# Side-chain replacements in a nanobody against a Labrys ubiquinol-cytochrome C chaperone

The target is the ubiquinol-cytochrome C chaperone from Labrys, or possibly one domain of it: MFGLFRNRARDAQIARLYDQILAQSRDPALFIEGRVPDTVEGRTDMMLLHLFLLMHRLNDEQGEIREIAQGVCDRFFAELDRAMREMGVGDLAVPKKMRKIADIYTGCSSSYGNALHKPDNEELTQVLLRNVYARDEARLPQARALAGYVRRASNALGDASLASLASGSLPFPTPALGESA

The binder starts as this 124-residue nanobody: QVQLVESGGGLVQAGGSLRLSCAASRYTFPSFPMAWFRRAPGKEREFVAAISASGRSTYYADSVKGRFTISRDHAKNTVSLQMNSLRPEDTAVYYCAIGIFPPYAGNELYYLYWGQGTRVTVSA

Co-folded model of the target and the binder:
């Protein structure tokens, strides 16, 4: 009985974190001011970026918070599989598309993580230009603005206590992707 | 760019035991589900065992239940397969794989990274 109650609490924490990642990745500023392509691919890129930010923050942590973070990642991929089937993607095609997205996430996570270890945003800007803007040099200003947002988001997550994160509160900043930031 | 390297294969007499190990390079957090598959000479690759990303859920093919145990070590980024009460029909090349989600009945289409395999031969 006690173990069943503990599992329900963990599931609720996972759901709250997942919902916030999803909501933040859909913020209109990313697509309007940030000029992230408003396509299935661009929306997926934003979801993977925000999932990465949480995983990156918790990479060195242990215990219950790490189990919660793993649960968020598992839920993300389970929901993506379900959404593809609901959109009419054939049952035999879904696993192939899912493998592709997981491979993209693994590559992006490495690239974003390496770039965030640098103190400036030059590498992060280039990684975002490649991954999100298809290497379109006309989007360099937007990629630089998005890099600033990603850095602010990473810092905000780094400053948050583990207790706050475990409660399901993600302190993502407002994507202020105009020139003032 | 994730690479999987299996080890622990070899020749063993029926009734014996072997422990296979699989190490993932560049494996990062979060973890993914991992599995073992095998291919016997002249046969299709078949599911053996899988373990969830968390390590709390395990799945086994009917032919190995009660004899094989899958486990993982998150600190060392490895998965292991303890094989007891080995039979000649367990002779195969064993492959380690990384997949997506809790494993679904060994559907190999969900596994994206595969090792090169380690050979297990069980003599009568």
């Amino acid at each position: 009985m006690f173990g069943l109650f503990r599992n329900r609490a963990r599931d609720a924490q996972i759901a709250r974190l997942y919902d916030q990642i999803l909501a933040q990745s859909r913020d209109p500023a990313l697509f309007i001011e940030g000029r992230v392509p408003d396509t299935v691919e661009g929306r997926t890129d934003m979801m993977l970026l925000h999932l990465f930010l949480l995983m990156h923050r918790l990479n060195d942590e242990q215990g219950e918070i790490r189990e919660i973070a793993q649960g968020v990642c598992d839920r993300f991929f389970a929901e993506l599989d379900r959404a593809m089937r609901e959109m009419g993607v054939g049952d035999l095609a879904v696993p192939k598309k899912m493998r592709k997205i997981a491979d993209i996430y693994t590559g992006c996570s490495s690239s974003y993580g390496n770039a965030l270890h640098k103190p400036d945003n030059e590498e992060l800007t280039q990684v975002l230009l490649r991954n999100v803007y298809a290497r379109d040099e006309a989007r360099l200003p937007q990629a630089r603005a998005l890099a600033g947002y990603v850095r602010r988001a990473s810092n905000a997550l780094g400053d948050a206590s583990l207790a706050s994160l475990a409660s399901g509160s993600l302190p993502f900043p407002t994507p202020a992707l105009g020139e003032s930031a | 760019q994730v690479q999987l390297v299996e080890s622990g294969g070899g020749l063993v007499q029926a009734g014996g035991s072997l422990r296979l190990s699989c190490a993932a390079s560049r494996y990062t957090f979060p973890s993914f589900p991992m599995a073992w598959f095998r291919r016997a000479p002249g046969k299709e690759r078949e599911f053996v065992a899988a373990i969830s990303a968390s390590g709390r859920s395990t799945y086994y093919a009917d032919s190995v239940k009660g004899r094989f145990t899958i486990s993982r070590d998150h600190a060392k980024n490895t998965v292991s397969l303890q094989m007891n009460s080995l039979r000649p029909e367990d002779t195969a090349v064993y492959y380690c794989a990384i997949g997506i989600f809790p494993p679904y009945a060994g559907n190999e289409l969900y596994y994206l990274y595969w090792g090169q395999g380690t050979r297990v031969t069980v003599s009568a």

The site is mostly helical. Target residues Met55, Cys73, Phe77, Met98 and Ala102 offer nonpolar surface, while Arg66, Glu67, Asp81, Arg85, Arg99 and Asp103 supply charges. The nanobody meets them with its three variable loops, CDR1, CDR2 and CDR3. Numbering runs sequentially along each chain and follows no antibody scheme.

All structures and binding effects here come from computation, not measurement. Each mutant is made from, and compared with, the best design so far, called the working design.

## Arginine in place of Pro30

The sequence containing arginine in place of Pro30 is predicted to bind far more loosely. This CDR1 proline rests against target Met55 and Cys73, whereas the mutant cannot be placed reliably. A charge probably suits that nonpolar patch poorly, and proline stays.

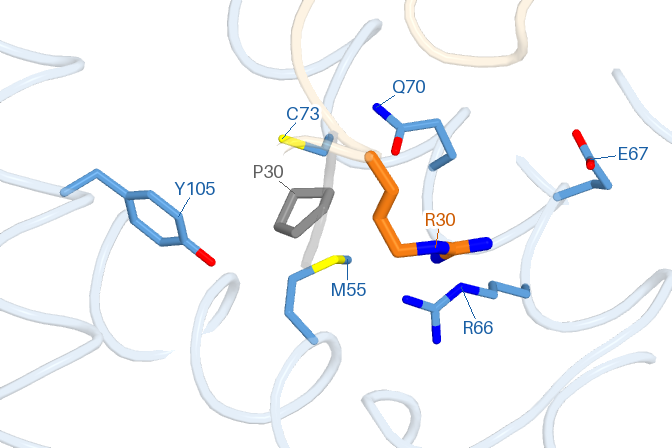
Arginine (orange) in place of Pro30 (gray), laid onto the earlier pose, with target residues including Met55, Arg66 and Cys73 in blue. Only one of the repeated predictions is pictured each time, with dashes for its possible hydrogen bonds; the description keeps to bonds found in a majority of the models.

## Asparagine in place of Tyr113

Should the binder carry asparagine in place of Tyr113, its affinity is expected to fall. The CDR3 tyrosine hydrogen-bonds to target Asp103. Asparagine may be too short to do so, although the mutant's pose is uncertain. Tyrosine remains.

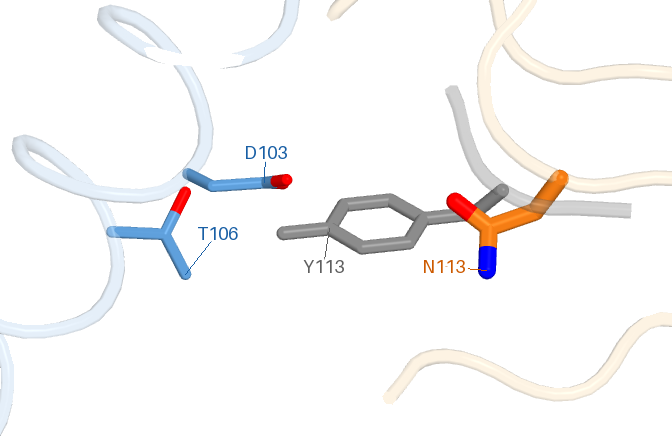
Asparagine in place of Tyr113, with target Asp103 and Thr106.

## Arginine in place of Pro103

For the mutant with arginine in place of Pro103, predicted affinity improves greatly. The CDR3 proline has no lasting contact, while arginine lies against target Arg85, and binder Tyr27 gains a hydrogen bond to target Arg66. Arginines can stack their flat ends despite their like charges, but these contacts do not clearly explain so large a gain. The working design takes on Arg103.

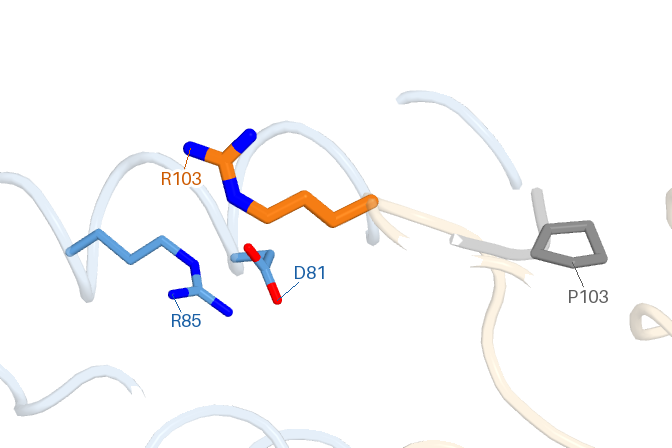
Arginine in place of Pro103, with the old binder laid onto the new pose, beside target Asp81 and Arg85.

## Glutamate in place of Phe29 and Ile100, glycine in place of Phe32

Following these three replacements, the target is predicted to be bound far worse than by the working design. Binder Phe29 touches target Met55, Asn59, Arg66 and Ala69, while binder Phe32 and Ile100 both meet target Phe77. The mutant has no dependable pose. Losing so much nonpolar contact is the likely cause, though no single replacement can be blamed, and none is kept.

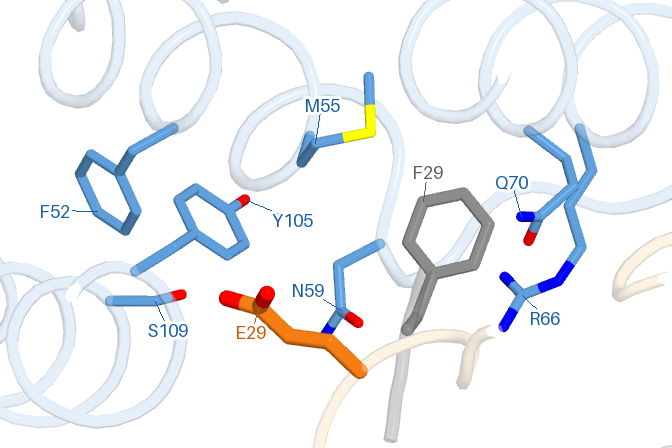
Glutamate in place of Phe29, laid onto the earlier pose, near target Met55, Asn59 and Arg66.

## Phenylalanine in place of Leu112

Swapped into the working design, phenylalanine in place of Leu112 impairs modelled binding. The CDR3 leucine sits against target Arg99 and Asp103. The ring meets Arg99 and Ala102 instead, and binder Tyr113 loses its hydrogen bond to target Asp103. The larger side chain seems to disturb its neighbor, so leucine stays.

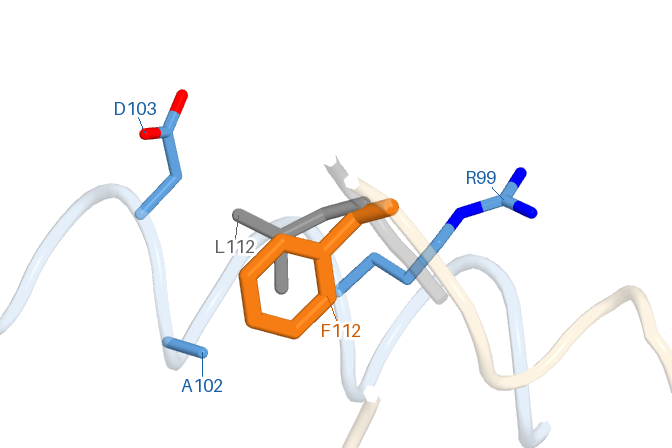
Phenylalanine in place of Leu112, with target Arg99, Ala102 and Asp103.

## Tryptophan in place of Phe29, aspartate in place of Ile100, glutamate in place of Leu112

The sequence containing all three is computed to bind far more loosely, and its placement is unreliable. Binder Ile100 ordinarily covers target Phe77, Met98, Arg99 and Ala102, where burying an acid could be costly. Glu112 might also repel target Asp103. These effects cannot be separated from the tryptophan's, and the set is dropped.

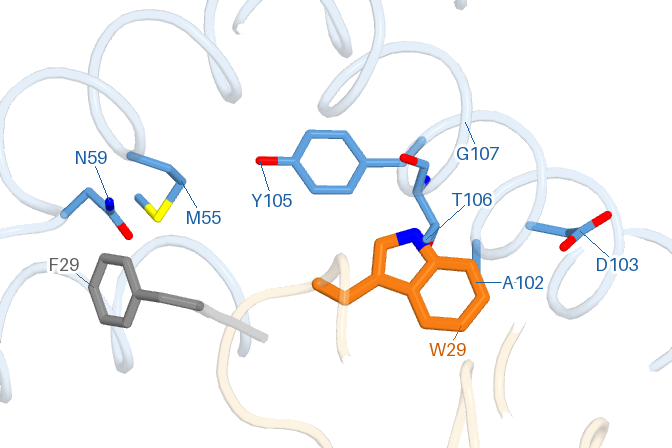
Tryptophan in place of Phe29, laid onto the earlier pose, with target residues including Met55, Asn59 and Tyr105.

## Tryptophan in place of Pro30

Should the binder carry tryptophan in place of Pro30, its predicted affinity holds about steady. Proline touches target Met55, Cys73 and Tyr105. In a shifted pose, tryptophan hydrogen-bonds to target Asn59 and leans on Arg66, while binder Phe29 leaves target Met55 and Asn59. Gains and losses appear to cancel, and proline is retained.

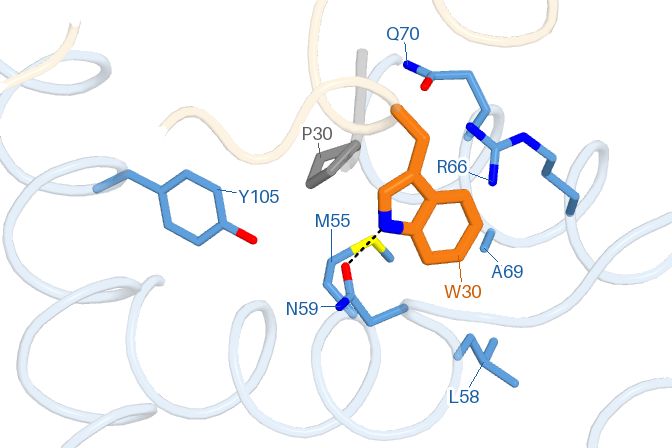
Tryptophan in place of Pro30, near target Met55, Asn59, Arg66 and Tyr105.

## Glutamate in place of Leu109

For the mutant with glutamate in place of Leu109, computed affinity improves. This CDR3 position keeps its contact with target Pro95 and its backbone hydrogen bond to target Arg99, and adds a salt bridge to that arginine. The bridge need not be the cause, since removing a greasy side chain from a charged neighborhood could itself help. Glu109 is carried forward.

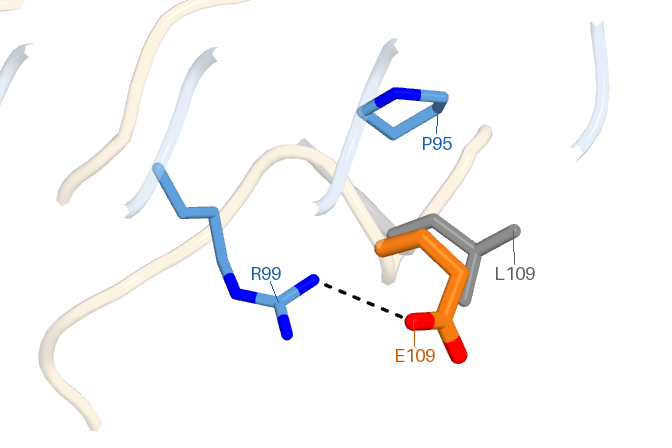
Glutamate in place of Leu109, with target Pro95 and Arg99.

## Histidine in place of Ala53, valine in place of Tyr110, glutamine in place of Leu112

Following these replacements, the target is expected to be bound worse than by the working design. Binder His53, in CDR2, gains a hydrogen bond to target Asp74, and Gln112 bonds to target Asp103 and the Ala102 backbone. Val110, however, lacks the tyrosine's hydrogen bonds to target Asp81 and Arg85 and its contact with Met98. That loss may outweigh the gains, though it is not tested alone. The working design is unchanged.

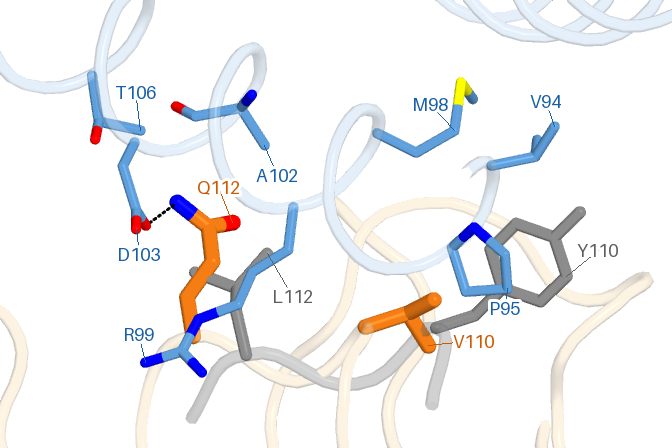
Valine in place of Tyr110 and glutamine in place of Leu112, near target Pro95, Met98, Ala102 and Asp103.

## Methionine in place of Tyr113

Swapped into the working design, methionine in place of Tyr113 weakens predicted binding. Tyrosine now hydrogen-bonds to target Asp103 and Thr106, whereas methionine finds no stable partner. Together with the asparagine mutant, this suggests a need for both reach and a polar tip. Tyrosine stays.

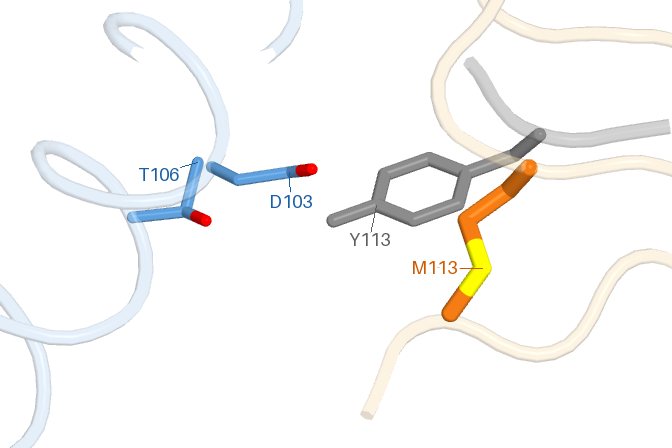
Methionine in place of Tyr113, with target Asp103 and Thr106.

## Alanine in place of Glu109

The sequence containing alanine in place of Glu109 is predicted to bind about as tightly. The salt bridge disappears, but the contact with target Pro95 and the backbone bond to Arg99 survive. The bridge therefore seems to add little. Glutamate remains in the working design.

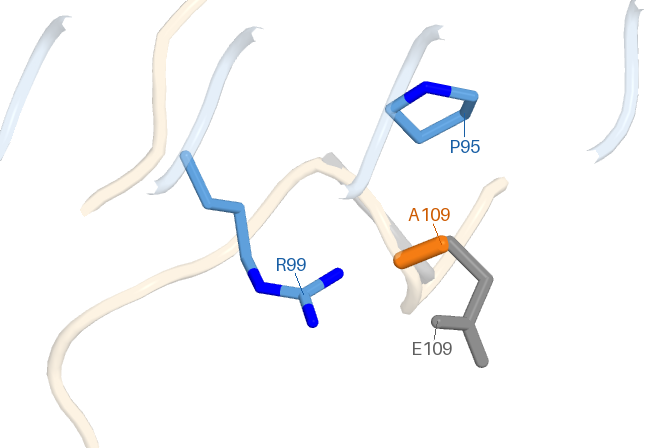
Alanine in place of Glu109, with target Pro95 and Arg99.

## Tyrosine in place of Glu109

Should the binder carry tyrosine in place of Glu109, its modelled affinity falls. Tyrosine only grazes target Pro95, Lys96 and Arg99, and the backbone hydrogen bond is gone. Binder Arg103 also parts from target Arg85. The ring may keep the loop from seating closely, and it is not adopted.

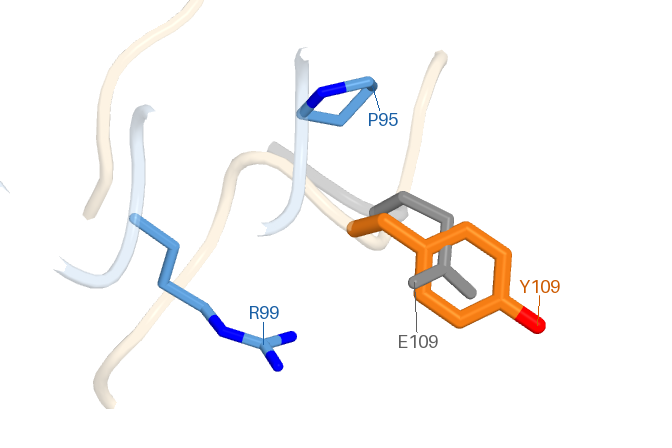
Tyrosine in place of Glu109, with target Pro95 and Arg99.

## Isoleucine in place of Ser31, proline in place of Ala105, serine in place of Asn107

For this triple mutant, predicted affinity improves. In CDR1, Ile31 keeps serine's backbone bond to target Gln70 and nestles among target Met55, Cys73, Phe77 and Tyr105. Binder Phe29 moves from target Met55, Arg66 and Ala69 to Phe52, His56 and Ser109. In CDR3, Pro105 and Ser107 make no persistent contact. Filling the nonpolar patch is a plausible explanation, but changes in loop shape could also contribute. All three enter the working design.

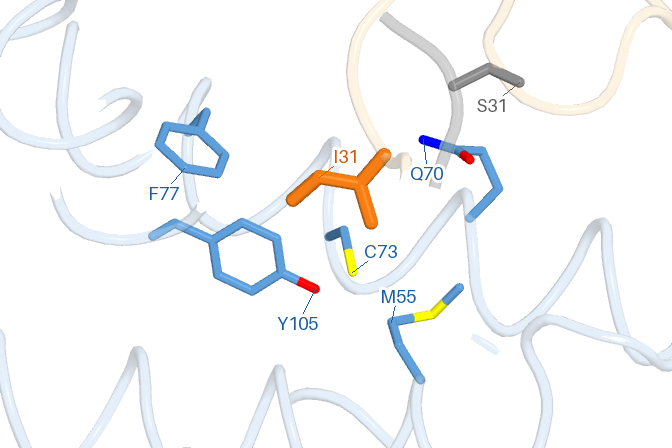
Isoleucine in place of Ser31, with target Met55, Gln70, Cys73, Phe77 and Tyr105.

## Glycine in place of Arg56

With glycine in place of Arg56, the target is predicted to be bound better than by the working design. The CDR2 arginine forms a salt bridge with target Glu67 but sits near target Arg10. Glycine bonds to Glu67 through the backbone, and binder Ser54 gains a backbone bond to target Gln70. Less repulsion and a closer approach may repay the lost bridge. Gly56 is kept.

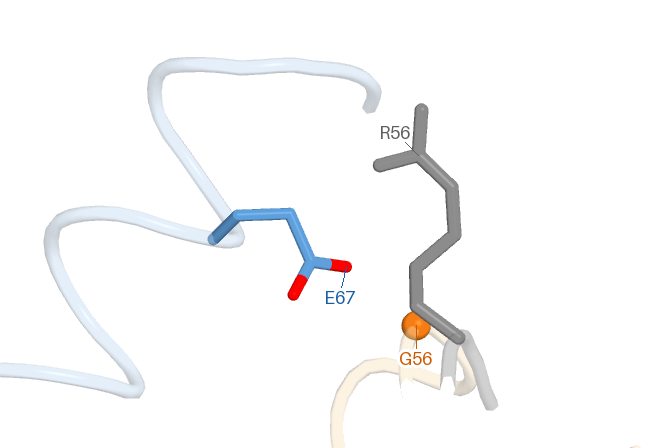
Glycine in place of Arg56, with target Glu67.

## Tryptophan in place of Glu109

Swapped into the working design, tryptophan in place of Glu109 severely impairs computed binding. Glutamate touches target Pro95 and keeps the backbone bond to Arg99, while the mutant yields no trustworthy pose. As with tyrosine, bulk is the likely problem, and glutamate stays.

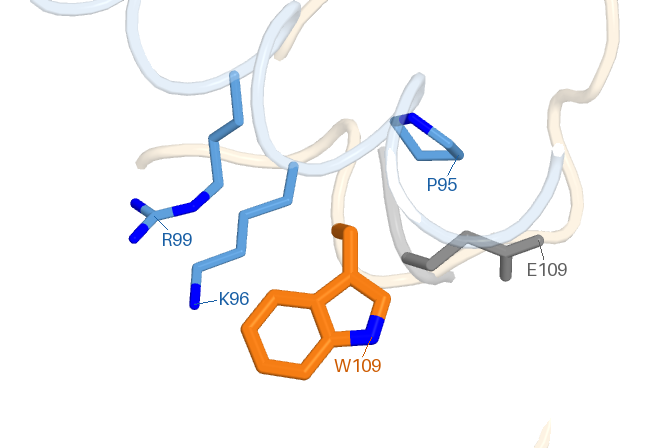
Tryptophan in place of Glu109, with target Pro95, Lys96 and Arg99.

## Arginine in place of Tyr110

The sequence containing arginine in place of Tyr110 is expected to bind far more loosely. Tyrosine hydrogen-bonds to target Asp81 and Arg85 while lying on Pro95 and Met98. The mutant's pose is unresolved, but arginine probably matches that packing poorly and may repel Arg85. Tyrosine is retained.

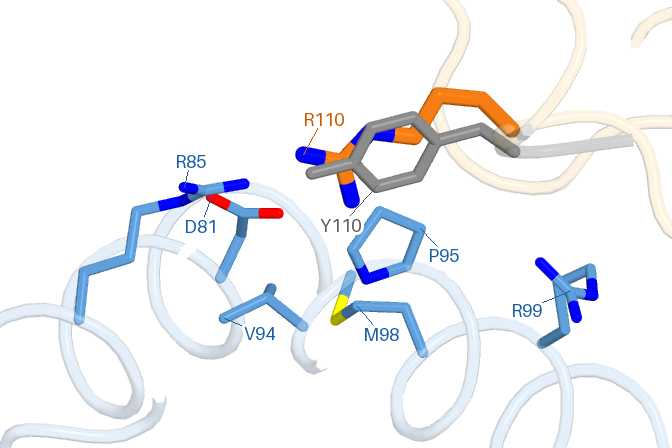
Arginine in place of Tyr110, laid onto the earlier pose, near target Asp81, Arg85, Pro95 and Met98.

## The final design and the target's preferences

The best design carries Ile31, Gly56, Arg103, Pro105, Ser107 and Glu109, and is predicted to bind far better than the start, with a confidently modelled interface: QVQLVESGGGLVQAGGSLRLSCAASRYTFPIFPMAWFRRAPGKEREFVAAISASGGSTYYADSVKGRFTISRDHAKNTVSLQMNSLRPEDTAVYYCAIGIFPRYPGSEEYYLYWGQGTRVTVSA

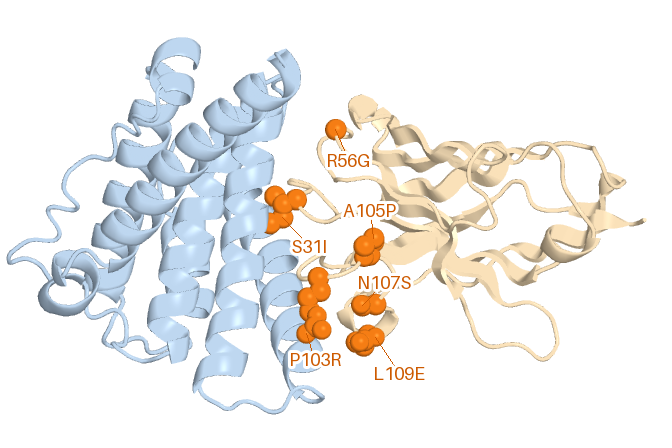
The whole final complex, with the target pale blue, the binder pale orange and side chains that differ from the start as orange spheres.

The predictions favor a nonpolar center, with binder Ile31, Phe32 and Ile100 gathered around target Phe77, and binder Phe29 against target Phe52 and His56. Around it they favor two tyrosines whose hydroxyls can reach polar partners: binder Tyr110 for target Asp81 and Arg85, and binder Tyr113 for target Asp103 and Thr106.

Elsewhere on the binder, they prefer arginine to proline at 103, glycine to arginine at 56, and leucine to phenylalanine at 112. Position 109 does about equally well with glutamate or alanine, both of which preserve the backbone bond to target Arg99, and position 30 accepts proline or tryptophan. The predictions disfavor aromatic rings at 109, the loss of either tyrosine, and charges facing the target's nonpolar surface.